# Recognition of an MbnP-like protein by a helical minibinder

A methionine on a surface loop marks this site, offering a partner both a flexible nonpolar side chain and a backbone open to hydrogen bonding. It belongs to the target, the copper-binding protein MbnP-like domain-containing protein of Flexibacter flexilis.

Target sequence: MRFFFSSLGLLIVFLANAQDVTKLKIIPKFKTDKLVLHKTYCIGKDSLTITNLKFYITDLQYFKNDSLVGSSSKKAYLIDAFETISQEIIESKLFDFNKIKFKLGIDSLTNVAGVLDGNLDPIHGMYWTWQSGYINFKLEGIADNCPARNHKFYWHIGGYLEPFYAMREIELNCNARNSAEIFIQIDQLFTLIDVSKIYQVMSPSEKSVQIANQFPEIFKMTQE

Starting binder, 63 residues: SVDEIFARVSPEDQERLYAIYDRLKAAGKITPEHLQHLAEIIYKTDGTADEALEFLKFIELNQ

Modelled complex:
């Protein structure tokens, strides 16, 4: 009898260790559920349907006990609620971290530099004009208490020039780990901002700043 | 064209929009991207002028 079977067994063992890297999942949420686009939700007596959600995560960094242990392999990630693969960030290394920091949006230097390919390509519909710059956060839908025609709202949140600066830094703490799920609580945003009063924001403005100020409140990292 | 874009708003609001737009146009500060964004704003707001005015004022501030 030949020794064929010993060689096959050894090969199987080696294939078991293919990927050991840090992964983050960015999960849009509505209350306790994953957000489903075009689904009608209730907040109190009002109805809400989200039809589009896109946002930039930039300059993602990992910390252990306030020491930087690594930076993300990409400068910018465009998270799209329609495209589940965009919601996974896969690093090139395994990090041990208990804190992450990132920017929601595009900083002034990147806006001025005009980096316009990859995730920052205007073809993604996240760029206005050079004065207004990138759209950091786009949320669109229908709210029955929105007074606009057909109850449609548009929150296109951006701006990198004074007085309307819309990029916000986000810091999330956790127990030490190698991978994580990050929730963005869309329902909470509508408890913080009244869509019946602020519903069409399509360029940098005081309304953009009001909405952007809420961004640190709606991100959560799982503790477990 | 800008005339087709602004035709969707009231005559009073058209006058306010043209006042800013004409200054920017004369200064050479209007690009096709500006017109595309104006059209999007006015279409999505169903001809209300407030967001379009806010946009033009912001462009004028940041020439």
């Amino acid at each position: 009898m030949r020794f064929f079977f010993s060689s096959l067994g050894l090969l199987i063992v080696f294939l078991a260790n293919a990927q050991d890297v840090t992964k983050l999942k960015i999960i849009p949420k509505f209350k306790t559920d994953k957000l489903v686009l075009h689904k009608t939700y209730c907040i109190g007596k009002d109805s809400l349907t989200i039809t589009n959600l896109k946002f930039y995560i930039t300059d993602l960094q990992y910390f252990k006990n306030d020491s930087l242990v690594g930076s993300s392999s990409k400068k910018a990630y465009l998270i799209d609620a329609f495209e589940t693969i965009s919601q996974e960030i896969i690093e090139s290394k395994l990090f041990d971290f208990n804190k992450i920091k990132f920017k929601l949006g595009i900083d002034s230097l990147t806006n001025v530099a005009g980096v316009l390919d990859g995730n920052l390509d205007p073809i993604h519909g996240m760029y206005w004009t050079w004065q207004s710059g990138y759209i950091n956060f786009k949320l669109e839908g229908i709210a029955d208490n929105c007074p606009a025609r057909n109850h449609k709202f548009y929150w296109h949140i951006g701006g990198y020039l004074e007085p309307f600066y819309a990029m916000r830094e986000i810091e999330l703490n956790c127990n030490a780990r190698n991978s994580a799920e990050i929730f963005i609580q869309i329902d909470q945003l509508f408890t913080l901002i009244d869509v019946s009063k602020i519903y069409q924001v399509m360029s940098p403005s005081e309304k953009s700043v009001q909405i952007a100020n809420q961004f640190p409140e709606i991100f959560k990292m799982t503790q477990e | 064209s800008v005339d087709e874009i602004f035709a969707r708003v009231s005559p009073e609001d058209q006058e306010r929009l043209y006042a800013i737009y004409d200054r920017l146009k004369a200064a050479g500060k209007i690009t096709p991207e500006h017109l595309q964004h104006l059209a999007e704003i006015i279409y999505k707001t169903d001809g209300t002028a407030d967001e379009a005015l806010e946009f033009l004022k912001f462009i004028e501030l940041n020439q």

All structures and binding effects described here are predicted by computation, and none is measured.

The methionine is the target's M202, and the binder meets it with helices 3 and 4. Throughout, residues numbered above 100 belong to the target and the rest to the binder. Each mutant is made from, and compared with, the best design so far, called the template.

## E54D and F58E

Both mutations lie in binder helix 4, where E54 grazes target S203, P204 and S205, and F58 rests against Q131, F164 and P204. The pair is a large predicted loss for binding, and the template stays.

The mutant cannot be placed reliably on the target, so its contacts are unknown. A carboxylate plausibly suits the nonpolar rings of F164 and P204 poorly, although the shortening at position 54 may contribute.

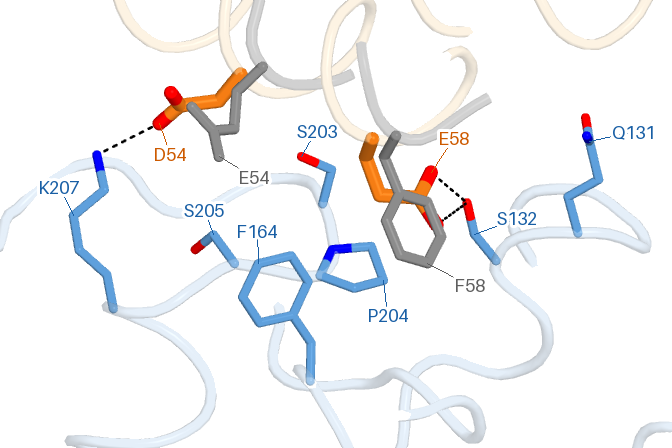
F58E and E54D near target Q131, F164, P204 and S205, with old side chains in gray, new ones in orange and target residues in blue. These views use one predicted model apiece and draw its polar contacts as dashes; the text follows the consensus of the predictions, so the two can differ.

## E33F and I41F

In helix 3, E33 brushes target T129 and I41 lies against M202. Relative to the template, E33F with I41F is predicted to make a poorer binder, and neither is kept.

F33 only skims W128 and T129, while F41 still meets M202. Binder H37 shifts its hydrogen bond from the backbone of M202 to that of W128, E40 leaves M202, and F58 leaves Q131, though E54 settles against S205. The larger ring at position 41 may disturb the fit around the methionine.

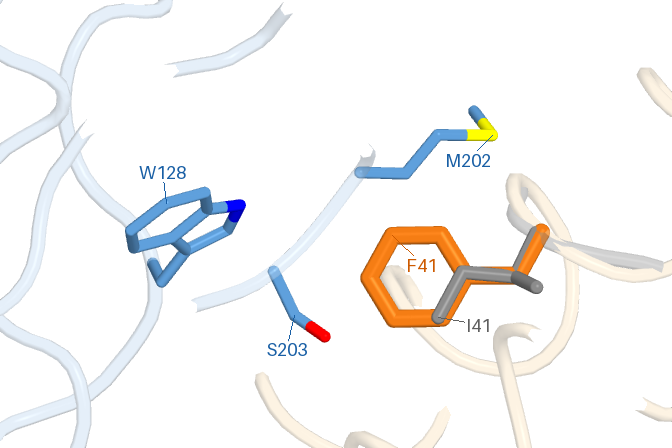
I41F with target W128, M202 and S203.

## T45Y and F58I

Binder T45, at the end of helix 3, contacts target Q200, and F58 covers Q131, F164 and P204. It would seem that T45Y with F58I leaves predicted affinity far lower. The template is retained.

No dependable bound arrangement emerges. Tyrosine may be too bulky beside Q200, or branched isoleucine may be a poor substitute for a flat ring; this mutant cannot separate the two.

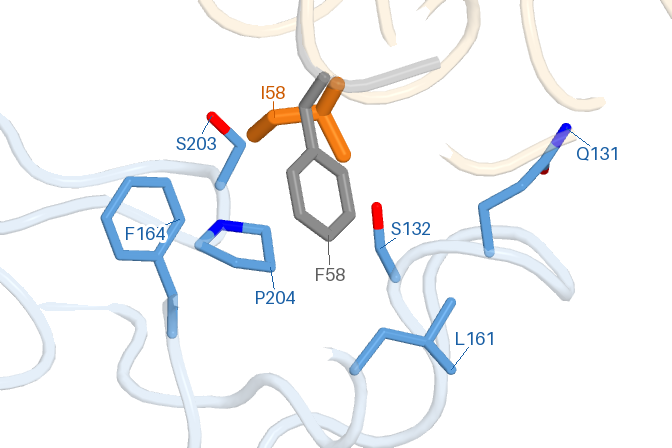
F58I, overlaid on the template's pose, with target Q131, L161, F164 and P204.

## E54Y and I59V

On helix 4, E54 lightly touches target S203 through S205, and I59 leans on Q131. With E54Y and I59V, the modelled hold on the target is essentially unchanged, and the pair is not adopted.

Y54 lies along S203 and S205 and hydrogen-bonds to the backbone of P204, while V59 keeps the contact with Q131. However, binder E51 loses its salt bridge to K207, and F55 comes away from S203. The gains and losses may simply cancel.

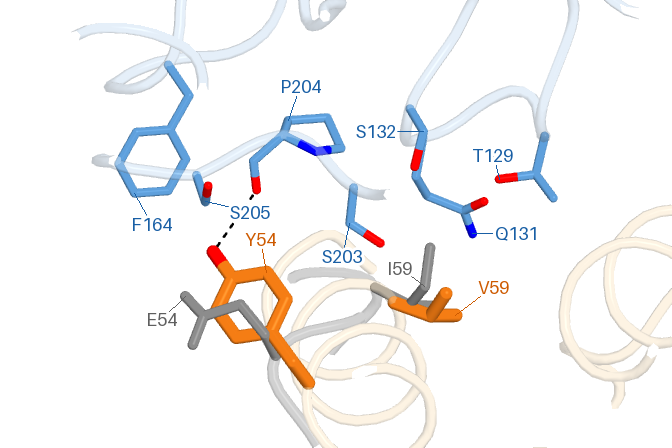
E54Y and I59V with target Q131, S203, P204 and S205.

## E51D

Binder E51, in helix 4, sits against target Q200, hydrogen-bonds to the backbone of M202 and pairs with K207. The E51D mutant is predicted to be affinity-lowering, so glutamate stays.

D51 makes only glancing contact with Q200, S203 and K207. Aspartate carries the same charge but is one methylene shorter, which suggests that this position depends on reach: the carboxylate must get close enough to the target backbone to accept a hydrogen bond.

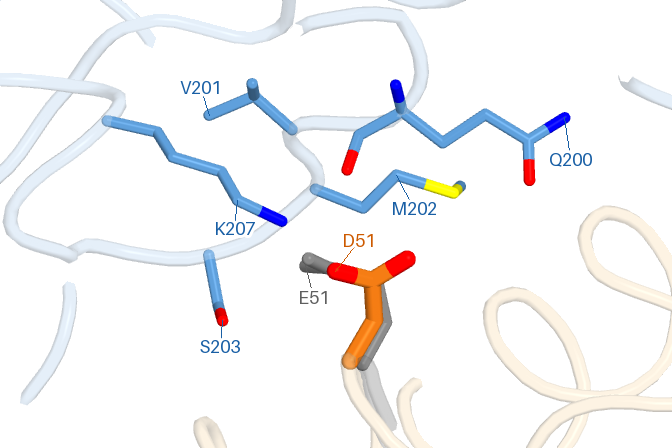
E51D with target Q200, M202, S203 and K207.

## N62M

Near the end of helix 4, N62 contacts target Q131 and L161. What N62M does, in the prediction, is leave binding about as it was. The template keeps its asparagine.

M62 lies against L161 but gives up Q131. A nonpolar chain is a natural partner for leucine, and that may just offset the lost contact.

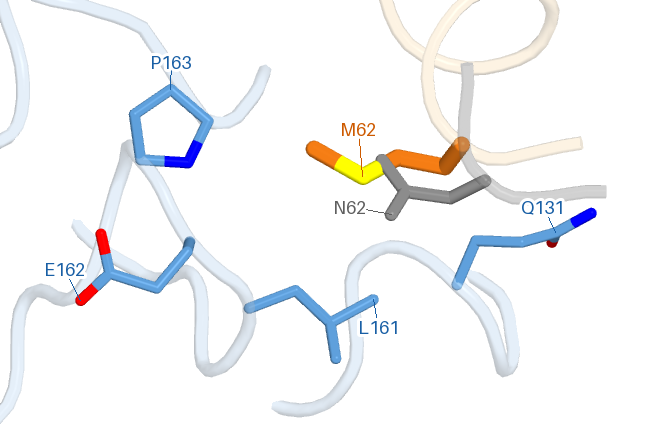
N62M with target Q131, L161, E162 and P163.

## E33N and Q63Y

E33 in helix 3 grazes target T129, and Q63, the binder's last residue, scarcely reaches W130. Together, E33N and Q63Y are a computed loss for binding and are set aside.

N33 brushes W128 and T129, and Y63 brushes Q131. These contacts are marginal both before and after, and they do not explain the loss.

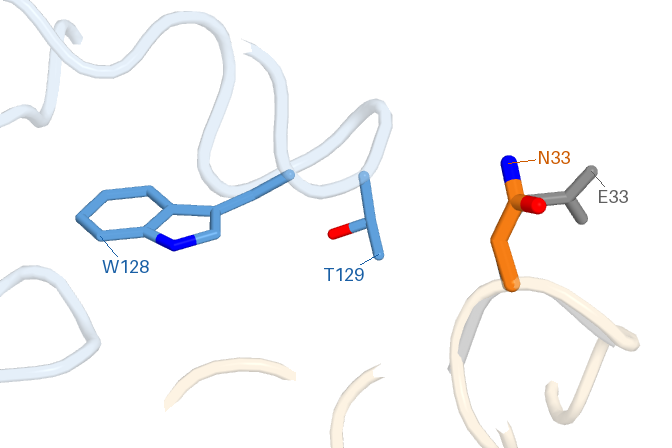
E33N with target W128 and T129.

## F58Y

The ring of binder F58 projects from helix 4 toward target Q131, F164 and P204. Relative to the template, F58Y yields a better predicted binder, and this mutant becomes the template.

Y58 preserves those contacts, adds S132 and hydrogen-bonds to the backbone of Q131. Binder E54 also closes on S205. Tyrosine probably suits this patch because it keeps an aromatic face against the nonpolar rings while offering a hydroxyl to the polar backbone around them.

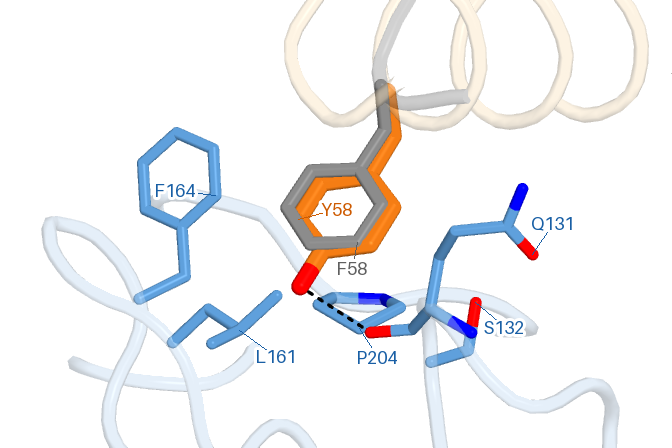
F58Y with target Q131, S132, F164 and P204.

## E54H and N62L

In helix 4, E54 now rests on target S205, and N62 on Q131 and L161. With E54H and N62L, the predicted hold on the target tightens, and both join Y58 in the template.

H54 stays on S205, while L62 spans Q131, S132, Y160 and L161. Binder E51 gains hydrogen bonding with S203, and Y58 with the backbone of Y160. Helix 3 meanwhile gives up the hydrogen bonds from H34 to Q131 and from H37 to M202, along with the salt bridge from K44 to E140. Leucine may fill the space between the target loops better than methionine, but its effect is not isolated from that of H54, and the template also differs.

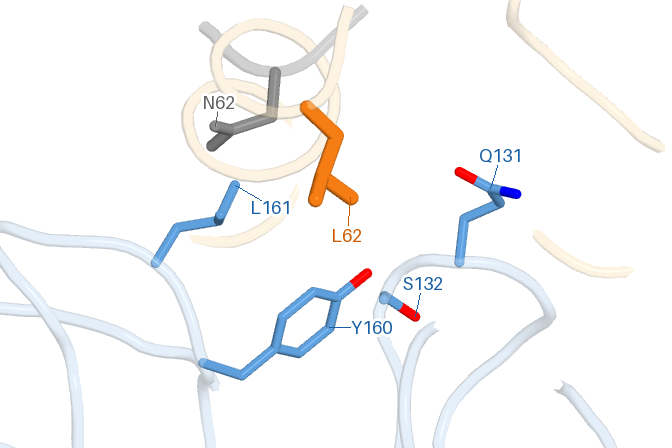
N62L with target Q131, S132, Y160 and L161.

## I41M and Y58N

I41 in helix 3 touches target M202. Y58 in helix 4 now lies against L161, F164 and P204 and hydrogen-bonds to the backbone of Y160 and L161. The I41M and Y58N mutant is computed to be affinity-lowering and is not carried forward.

M41 still meets M202. N58 bonds to the backbone of P204 but loses the ring's packing, while binder L61 parts from L161, and L62 from S132 and Y160. New contacts from H34 to Q131, and from H37 and F55 to W128, apparently do not compensate. Removal of the ring is the likelier cause, though I41M may share in it.

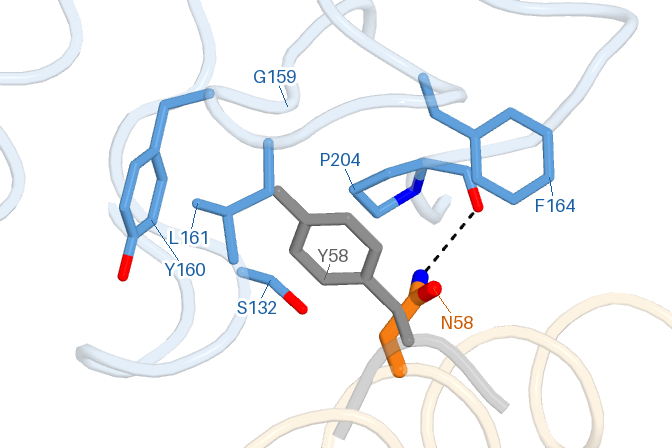
Y58N with target Y160, L161, F164 and P204.

## E33K and K44H

Along helix 3, E33 now presses on target T129, and K44 lies across Y154 and M202. The expected effect of E33K with K44H is to reduce binding sharply, so the template stands.

K33 retains only a faint contact with T129, and H44 keeps Y154 and M202. Binder D46 gains a hydrogen bond to the backbone of R149, while L62 leaves S132. Such modest changes do not account for the size of the loss. Charge may matter, since position 33 reverses sign and a mostly neutral histidine replaces lysine near target E140.

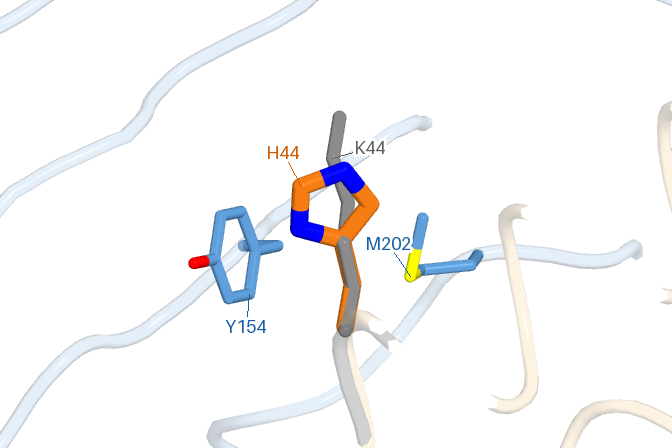
K44H with target Y154 and M202.

## K44M and H54E

Binder K44 contacts target Y154 and M202, and H54 contacts S205. K44M, together with a return to glutamate at position 54, appears to leave predicted affinity lower. Neither mutation is kept.

M44 and E54 touch the same partners as before, so the contacts offer no explanation. One possibility is electrostatic: methionine mimics the hydrocarbon stem of lysine but presents no positive charge near target E140. The loss of H54 could equally contribute.

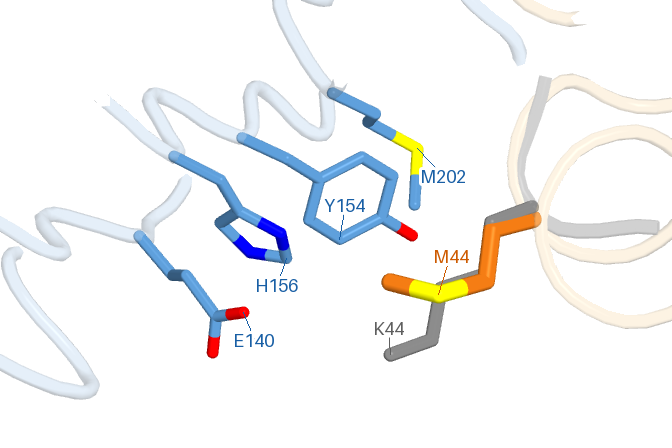
K44M with target E140, Y154, H156 and M202.

## Q36A

Q36 lies in binder helix 3 and has no persistent contact with the target. With Q36A, the computed hold is about the same, and glutamine remains in the template.

A36 likewise finds no partner. Alanine is well suited to helices, and the trimmed side chain probably contributes little to recognition.

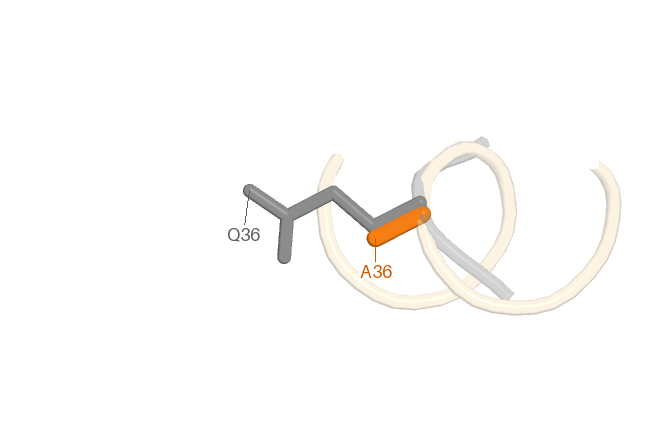
Q36A, with no target residue near enough to be drawn.

## K44R and D50E

K44 in helix 3 rests on target Y154 and M202, whereas D50 in helix 4 has no lasting target contact. The K44R and D50E mutant is predicted to be affinity-enhancing and becomes the template.

R44 keeps both contacts and forms a salt bridge with E140, while E50 forms another with K207. Each mutation conserves charge and lengthens the side chain, so better reach to an opposite charge is the likely benefit. Their separate shares are unknown.

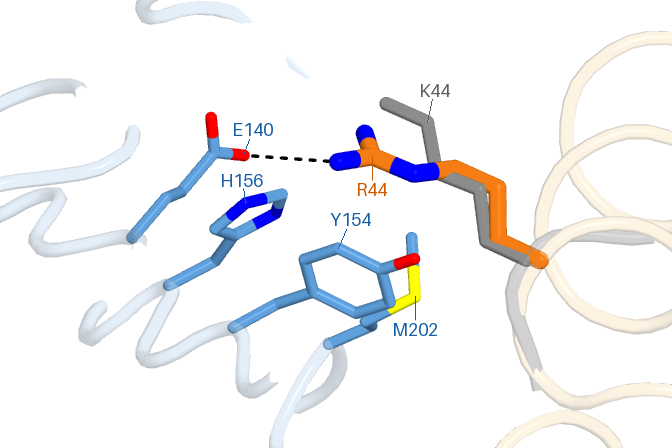
K44R with target E140, Y154, H156 and M202.

## E51P and L61I

In helix 4, E51 runs along target Q200, V201 and M202, hydrogen-bonds to the backbone of M202 and S203, and also engages S203 through its own backbone. L61 touches L161. What E51P and L61I do, in essence, is greatly reduce predicted binding, and both are dropped.

P51 merely skims Q200, M202 and S203, and I61 grazes F164. Binder E50 loses K207, H54 loses S205, and Y58 loses its bond to Y160, although H37 and R44 gain hydrogen bonds. Proline has neither a carboxylate nor a backbone amide hydrogen, so it probably dismantles the polar anchor. That agrees with E51D, though L61I may add to the loss.

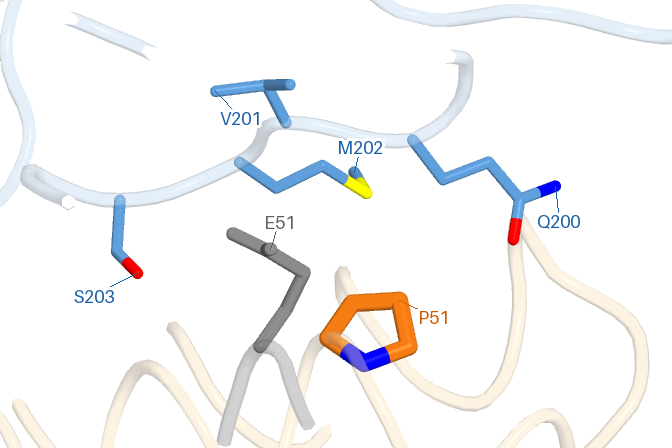
E51P with target Q200, V201, M202 and S203.

## F55L

Binder F55, in helix 4, now has only light contact with target T129, S132 and S203. F55L is a predicted loss for binding, and phenylalanine stays.

L55 settles against S203 and bonds to it through its backbone, and binder H37 and E51 gain hydrogen bonds. Yet H34 leaves T129, L62 leaves S132, and the salt bridge from E50 to K207 opens. The phenyl ring may help set how the helices sit on the target, a role its direct contacts would not reveal.

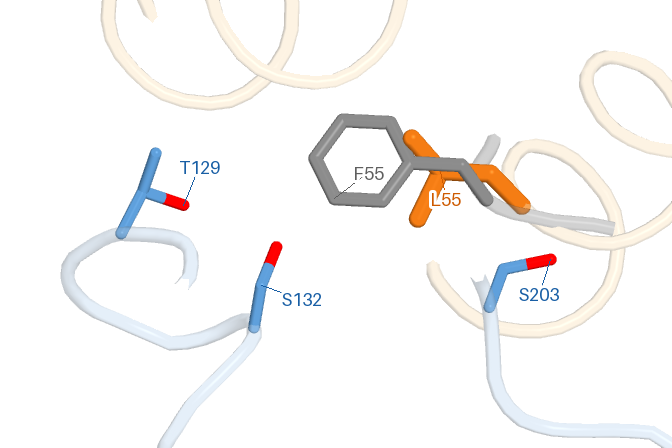
F55L with target T129, S132 and S203.

## The resulting binder

The best design carries K44R, D50E, E54H, F58Y and N62L. Its interface is modelled with confidence, and its predicted binding is far better than that of the starting design.

Final sequence: SVDEIFARVSPEDQERLYAIYDRLKAAGKITPEHLQHLAEIIYRTDGTAEEALHFLKYIELLQ

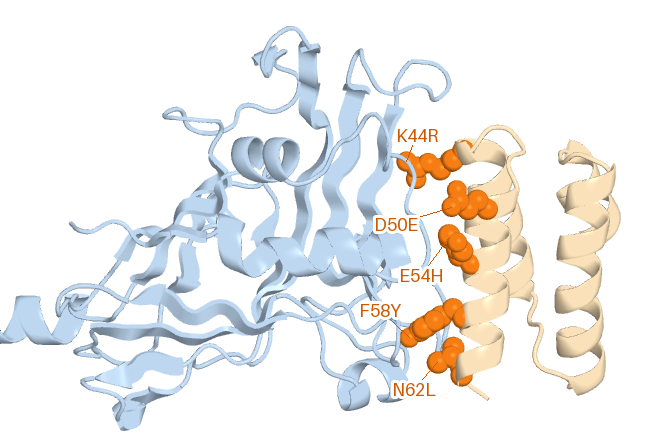
The final complex, with the target in pale blue, the binder in pale orange and side chains that differ from the start as orange spheres.

## What the target asks of a binder

The predictions favor an interface anchored on helix 4. Position 51 calls for glutamate, long enough to reach the backbone of target M202 and S203. Position 58 calls for an aromatic ring against F164 and P204, preferably tyrosine, which also bonds to nearby backbone. Phenylalanine is preferred to leucine at 55 despite its slight contact.

Around these anchors, leucine at 62 and histidine at 54 are favored as a pair, packing against the target's loops. So are arginine at 44 and glutamate at 50, which meet the opposite charges of E140 and K207. Isoleucine at 41 supplies nonpolar contact with M202.

The predictions argue against shortening the side chain at 51. On the less direct evidence of paired mutations, they also disfavor proline there, loss of the ring at 58, loss of positive charge at 44, and replacement of binder E33 or I41.